An exposed β-strand poses two chemical problems for a binder: its backbone needs hydrogen-bond partners, and the greasy side chains around it need cover from water. This site on ADP-sugar pyrophosphatase, from jawed vertebrates, presented both, with charged residues at either end of the strand. Every structure and effect described here was computed, and none was measured.

Target sequence: MAAETSTEVAKTAKQFVLKEEVIVERQWLKLSETTYTDPFGKTRTWETVKRTGNKKGVTADGVAVIAVLQRTLHYDCIVLVKQFRPPINGYCLEFPAGLIEENESAETAALRELKEETGYKGEVIECTPALCLDPGMSNSTTHIVSVVINGDEAENTRPKQNLDDGGT

Starting minibinder: MKKKKRKQKIKIIYKAFSLKIIIDDDEDDDKDPNIQELREFLSEYDLELEPSDDGKIFYVIFLD

Predicted complex (target, then binder):
């Protein structure tokens, strides 16, 4: 047992969540106090945001779509949407994105959200594993889904957004 | 060649828009300081940013 022993061993103590206690729960979000262990084995707390409810059959909370629009005699482009975001009281330029619905694949959700938000019909190229969006504050996860849009198809020559049901 | 160069540009676009830039105002995107700064950043990579006619959609154009 070498001299680097006790201090280094104490600093490498395994960390994990001990419990979570809901502070407040609203229609869409809940705020919790998460109790966990630090590297020294001490108990600490963290304020955590999670979505309320349990969706079955989803691999992540949502999807974000990297859609390449291809048209003859045009430069290729990536399609973004301009979205008002109440938490910042301002607009953001974002990839088309939204929540995966119950028992919906990430790929299906990506194409649905793309169509709803931009009017474009695309085809999925690839899909990442679930990724954390903001793990210092929330447990939100998303897939990044690469999509190609054939802009020469009739369906894609006059795209129209469909936000009547609240969009995403 | 195009595929490799395109992949690098998509990575840059992903980084630029995964952390969400704040736009100060909905009125004149061309004069918004954050949009202008974003355009300058994108231009270093031969990328161009253009709004749709109604300003609800934006296109990041590959200039290659």

The binder had 64 residues, and every residue named here with a higher number belongs to the target. In the starting model, binder K56, F58, V60 and F62, in and just before its second strand, made backbone hydrogen bonds with target K82, L80, I78 and D76. The binder's first helix lay across target I78, L80, L93 and F95, and the following loop ran beside target Y91.

## Variant 1: K20G, I21V, I22P

With K20G, I21V and I22P, the binder was predicted to hold the target more avidly than the starting design did. In this loop, G20 gave up the lysine's packing against target C92 and E94, and P22 only grazed target I88. However, V21 gained a backbone hydrogen bond to target L93. Glycine's flexibility and proline's constraint may have helped the loop align with the target strand, though their effects were not separated. This variant became the parent sequence, the base for further mutations.

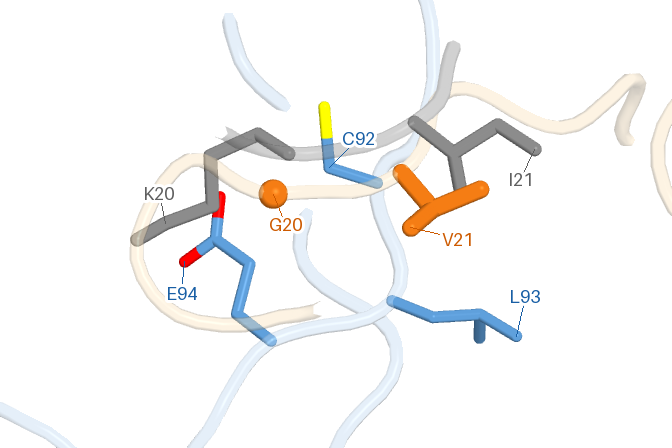
K20G and I21V beside target C92, L93 and E94, with old side chains gray, new ones orange and target residues blue. Throughout, dashed lines are the polar contacts of just the one model drawn; the text goes by what most predictions agree on, which may be fewer bonds.

## Variant 2: F17P, D64H

F17P with D64H: predicted binding deteriorated sharply versus the parent sequence. F17 had covered target L80, L93 and F95, whereas proline made only glancing contact. The pose shifted, and binder R6 lost its salt bridge to target D76. Proline lacks the amide hydrogen a helix relies on, so it plausibly disturbed the first helix. Position 64 stayed at the fringe of target Y75.

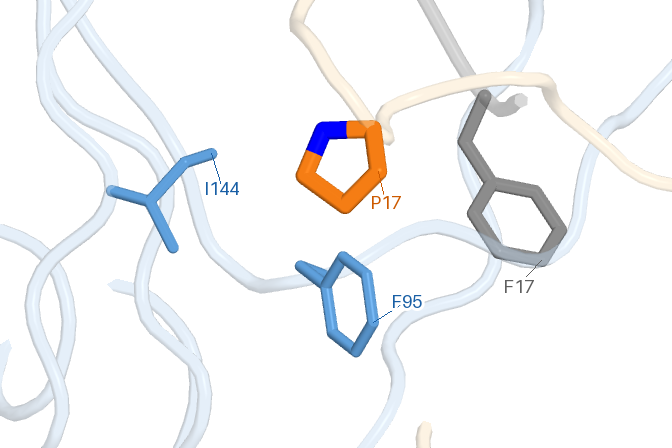
F17P near target F95 and I144, with the old binder laid onto the new pose.

## Variant 3: G20Y, K56L

What G20Y and K56L did to modelled binding was reduce it. Y20 found target I88 and C92, while L56 kept its backbone bond to target K82 and leaned on Q161. Despite this added packing, the bond from binder V21 to target L93 disappeared. A bulky residue at position 20 may have pulled the loop out of alignment.

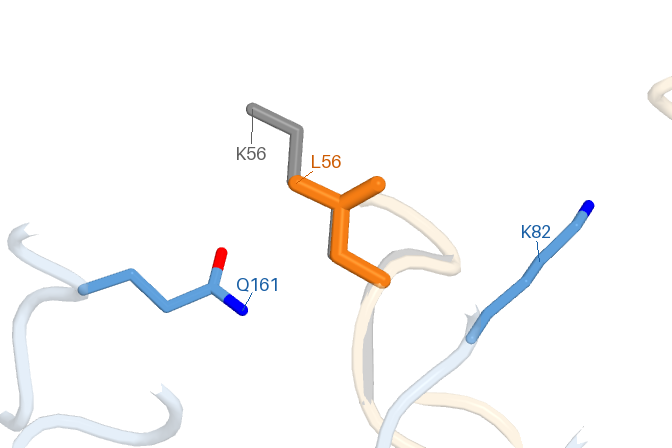
K56L with target K82 and Q161.

## Variant 4: K11G, F17V, D29V

For K11G, F17V and D29V, predicted affinity rose greatly. V17 still rested on target L80 and F95 but exchanged L93 for E94, and binder L49 now reached L93. The smaller helix side chain may have let the binder settle better over this hydrophobic patch. Binder D26 also gained a salt bridge to target K82. Positions 11 and 29 had no lasting contact before or after, but could have contributed through the fold. All three mutations entered the parent sequence.

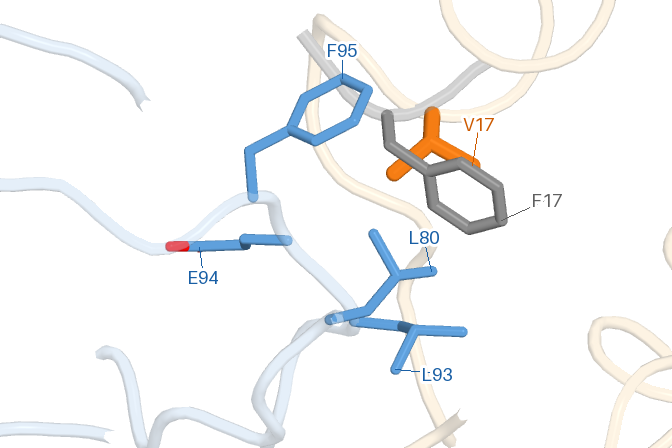
F17V among target L80, L93, E94 and F95.

## Variant 5: V21E, G55Q, F62W

My read on the prediction for V21E, G55Q and F62W was a large loss in affinity. E21 lost the backbone bond to target L93, and binder V17 took up such a bond while leaving E94 and F95. Q55 added a hydrogen bond to target K82, and W62 extended its packing to target V68. A charge beside the hydrophobic patch may have rearranged the loop, although the larger ring could also have been costly.

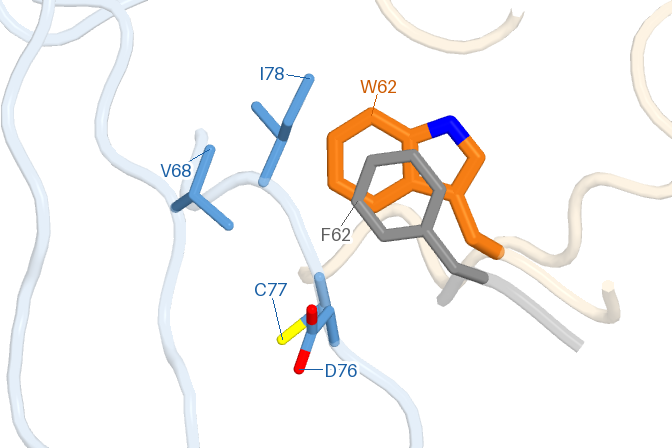
F62W with target V68, D76, C77 and I78.

## Variant 6: S18L, Y59M, L63V

With S18L, Y59M and L63V, the binder was expected to bind far less avidly. M59 preserved the packing against target L69, C77 and V79 but, lacking a hydroxyl, lost the hydrogen bond to Y120. The shorter V63 drew back from target Y75, and L18 only brushed the surface. Either lost interaction could have mattered.

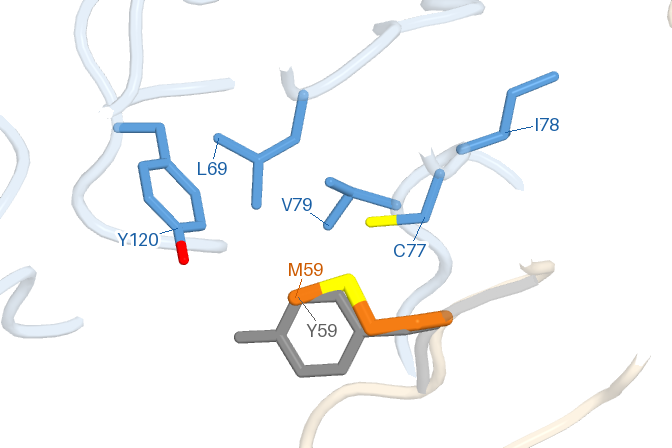
Y59M with target L69, C77, V79 and Y120.

## Variant 7: R6K, V17F, V21I

R6K, V17F and V21I: computed binding deteriorated markedly. K6 retained the salt bridge to target D76, and I21 the backbone bond to target L93. The restored F17 again lay on L93, and binder L49 lost its hold there. This reversal of variant 4 supported a preference for valine at position 17, without isolating it.

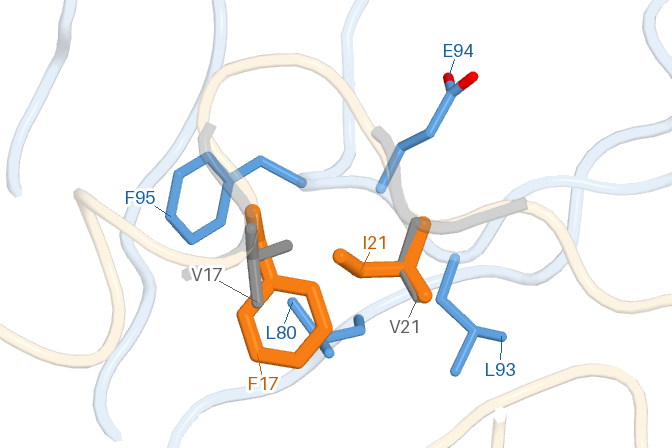
V17F and V21I beside target L80, L93, E94 and F95.

## Variant 8: D26V, F58V, Y59Q

The predicted effect of D26V, F58V and Y59Q was to reduce binding severely. Target K82 lost both its salt bridge with D26 and its contact with the F58 ring, although V58 kept the strand pairing. Q59 retained target C77 but gave up L69, V79 and the bond to Y120. A flexible polar amide was probably a poor substitute for tyrosine on this nonpolar surface.

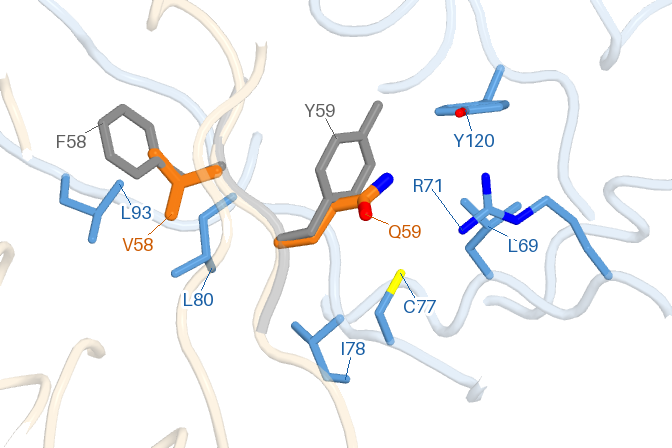
Y59Q and F58V with target L69, C77, L80, L93 and Y120.

## Variant 9: D26P, D54S

For D26P and D54S, computed affinity stayed about level. P26 still lay against target Y91 but could not form the salt bridge to K82, and position 54 remained out of contact. That ion pair therefore seemed dispensable, as salt bridges exposed to water often are. The parent sequence was kept.

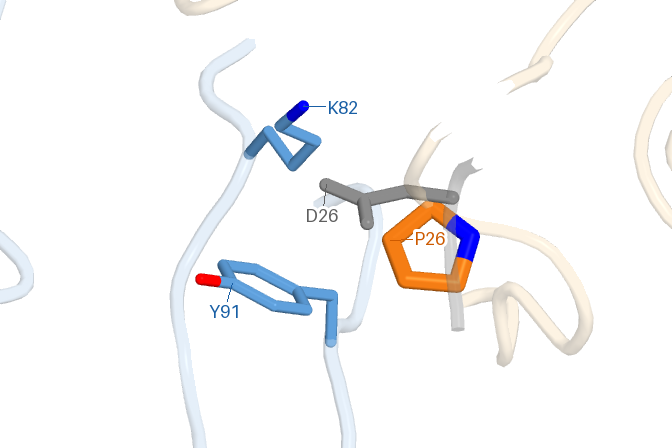
D26P beside target K82 and Y91.

## Variant 10: R6K, Y14M

I read R6K with Y14M as a large predicted loss in affinity. K6 kept the charge pairing with target D76 but not arginine's packing. M14 stayed on target F95 while trading I144 for I66. The helix may depend on the broad, flat groups of arginine and tyrosine, though the cost could not be divided between them.

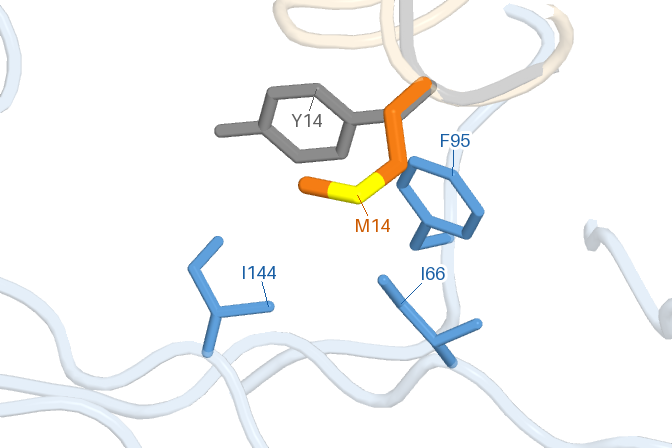
Y14M with target I66, F95 and I144.

## Variant 11: K5E, I12A

With K5E and I12A, the binder was predicted to bind more avidly. Neither helix position had a persistent target contact before or after, so the contacts did not explain the gain. Alanine favors helices, and glutamate could ease repulsion in the lysine-rich N-terminus, making a steadier helix one possibility. Both mutations joined the parent sequence.

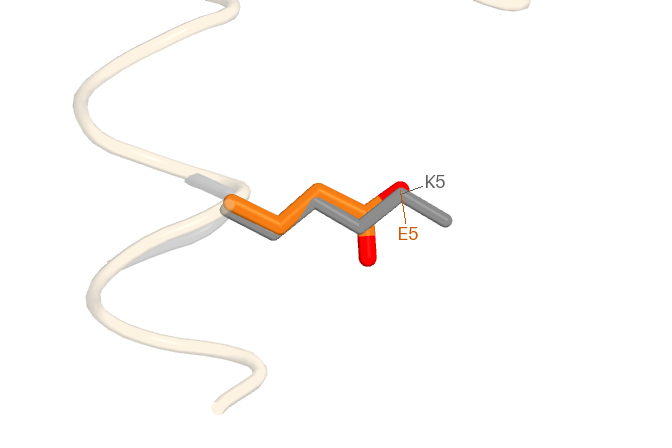
K5E, with no target residue close enough to be drawn.

## Variant 12: R6N, D26V, V60F

R6N, D26V and V60F: modelled binding deteriorated steeply. Neutral N6 lost the salt bridge to target D76, and V26 left target Y91. F60 kept valine's backbone bond to target I78 and its contact with L80, but binder Y14 and F62 came away from target I144 and C77, respectively. A large ring in mid-strand may have crowded its neighbors, compounding the lost charge pair.

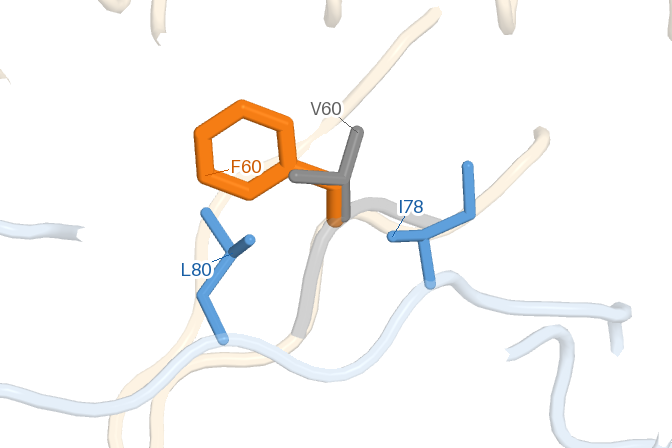
V60F with target I78 and L80.

## Variant 13: L49H, I57V, F62Y

What L49H, I57V and F62Y did to predicted binding was cut it drastically. In the parent sequence, L49 touched target L93, I57 touched T118, and F62 lay along D76, C77 and I78. The variant could not be placed reliably on the target, so its contacts were unknown. Adding polar groups at two hydrophobic contacts was a possible cause, but only a conjecture.

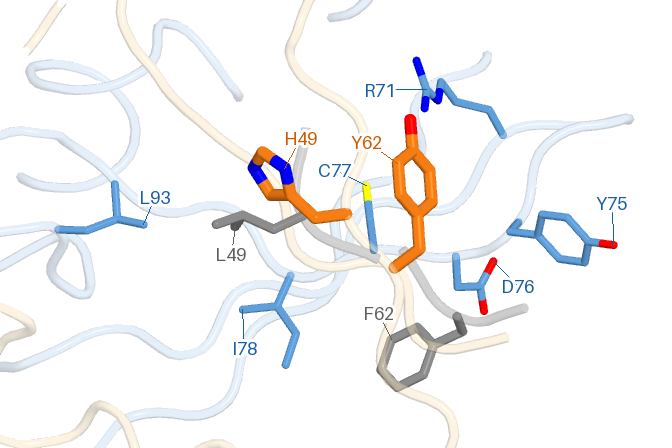
F62Y and L49H with target D76, C77, I78 and L93.

## Variant 14: F58L, V60K

For F58L and V60K, expected affinity fell. The strand slipped in register, with binder I57 and Y59 taking over the backbone bonds to target K82 and L80. L58 now faced target T118 and L163, while K60 lay on C77 near the like charge of R71. The slip may have spared lysine from burial against L80, where valine had fitted.

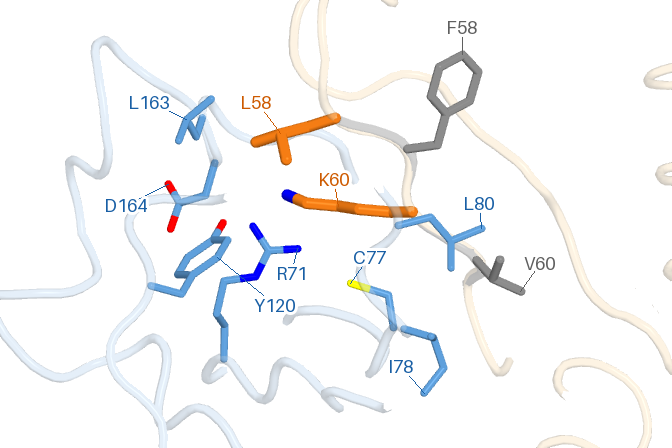
F58L and V60K with target R71, C77, L80 and L163.

## Variant 15: I57T, F62N, D64Y

My reading of I57T, F62N and D64Y was a heavy loss in computed affinity. T57 exchanged packing on target T118 for a hydrogen bond to Q161. N62 lost both the ring's packing and the backbone bond to target D76, which passed to binder L63, and Y64 hardly engaged. Polar side chains apparently could not replace the hydrophobic contacts at the strand's ends.

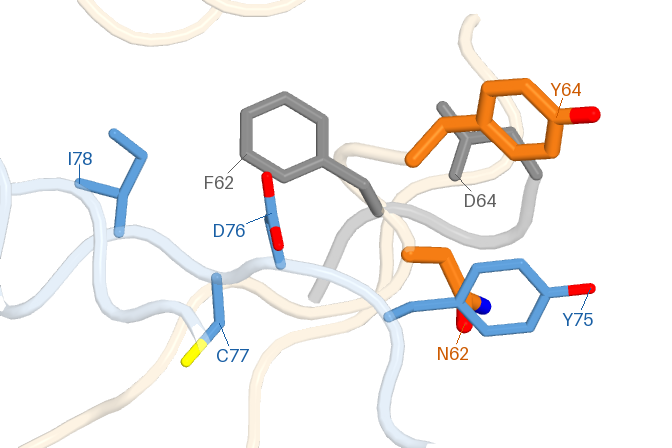
F62N and D64Y beside target Y75, D76, C77 and I78.

## Variant 16: R6N, I23V

With R6N and I23V, the binder was modelled as binding less avidly. V23 kept its backbone bond to target Y91 and added contacts with C92 and L93, whereas N6 lost touch with target D76. The missing salt bridge was a likely cause, although binder D26 and L49 also lost packing.

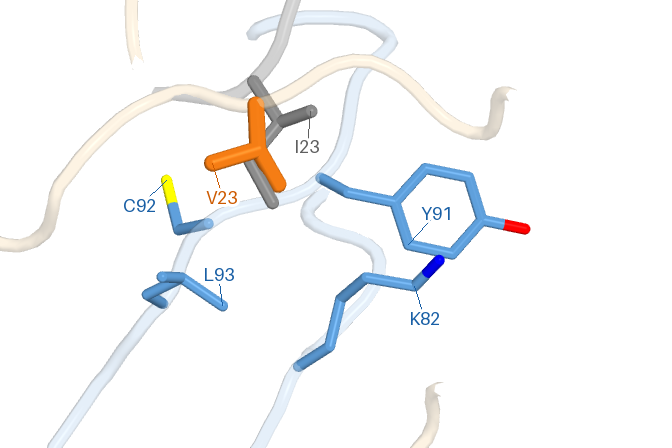
I23V with target K82, Y91, C92 and L93.

## Variant 17: L19G, F58L

L19G with F58L: predicted binding held roughly steady. Position 19 stayed off the interface. L58 lost the ring's contact with target K82 but kept the backbone bond to L80 and the packing on L93. Leucine thus seemed adequate here, pointing to V60K as the main liability in variant 14. The parent sequence was unchanged.

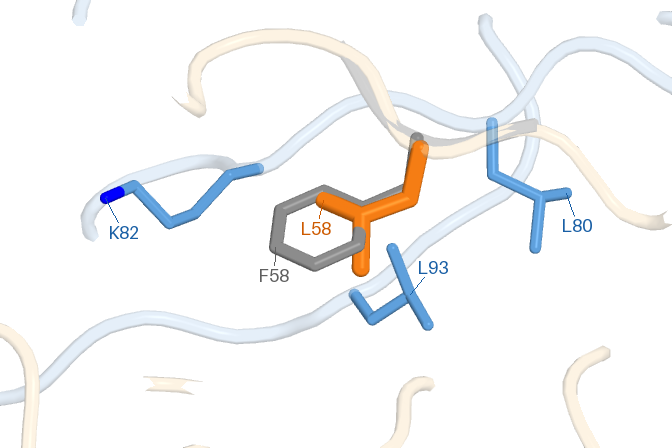
F58L with target L80, K82 and L93.

## Variant 18: V17A, F58V, D64F

The computed effect of V17A, F58V and D64F was to weaken binding greatly. A17 scarcely reached target L80 and F95, V58 lost contact with target K82, and F64 only skimmed target Y75. Binder L49 and F62 also lost packing. Alanine was probably too small for the helix patch, and valine at position 58 may have added to the cost.

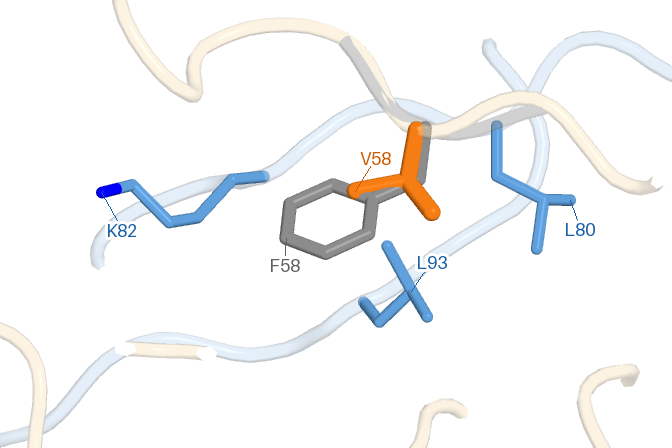
F58V with target L80, K82 and L93.

## The resulting design

Variant 11 was the best overall, with predicted binding far better than at the start and a confidently modelled interface. It carried K5E, K11G, I12A, F17V, K20G, I21V, I22P and D29V.

Final sequence: MKKKERKQKIGAIYKAVSLGVPIDDDEDVDKDPNIQELREFLSEYDLELEPSDDGKIFYVIFLD

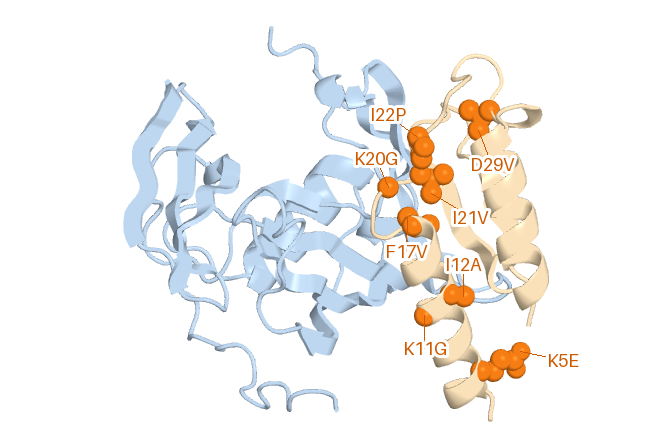
The whole final complex, with the target pale blue, the binder pale orange and side chains that differ from the start as orange spheres.

## What the predictions favored

The predictions favored a binder strand paired in register with target D76 through K82 and lined with hydrophobic side chains. That meant isoleucine at binder position 57, phenylalanine or leucine at 58, a compact valine at 60 and phenylalanine at 62. Tyrosine at 59 supplied both packing and a hydrogen bond to target Y120.

On the binder's helix, they favored R6 against target D76, Y14 against F95 and I144, and a mid-sized V17 over L80 and F95. In the loop, they favored G20, V21 and P22, with backbone bonds from binder V21 and I23 to target L93 and Y91. Binder positions 19, 26 and 54 each tolerated a substitution.

They disfavored proline at 17, charge at 21 or 60, extra bulk at 20, 60 or 62, and polar replacements along the strand. Because mutations came in groups, these individual preferences remained inferences. Across variants, added side-chain contacts did not appear to repay the loss of backbone pairing.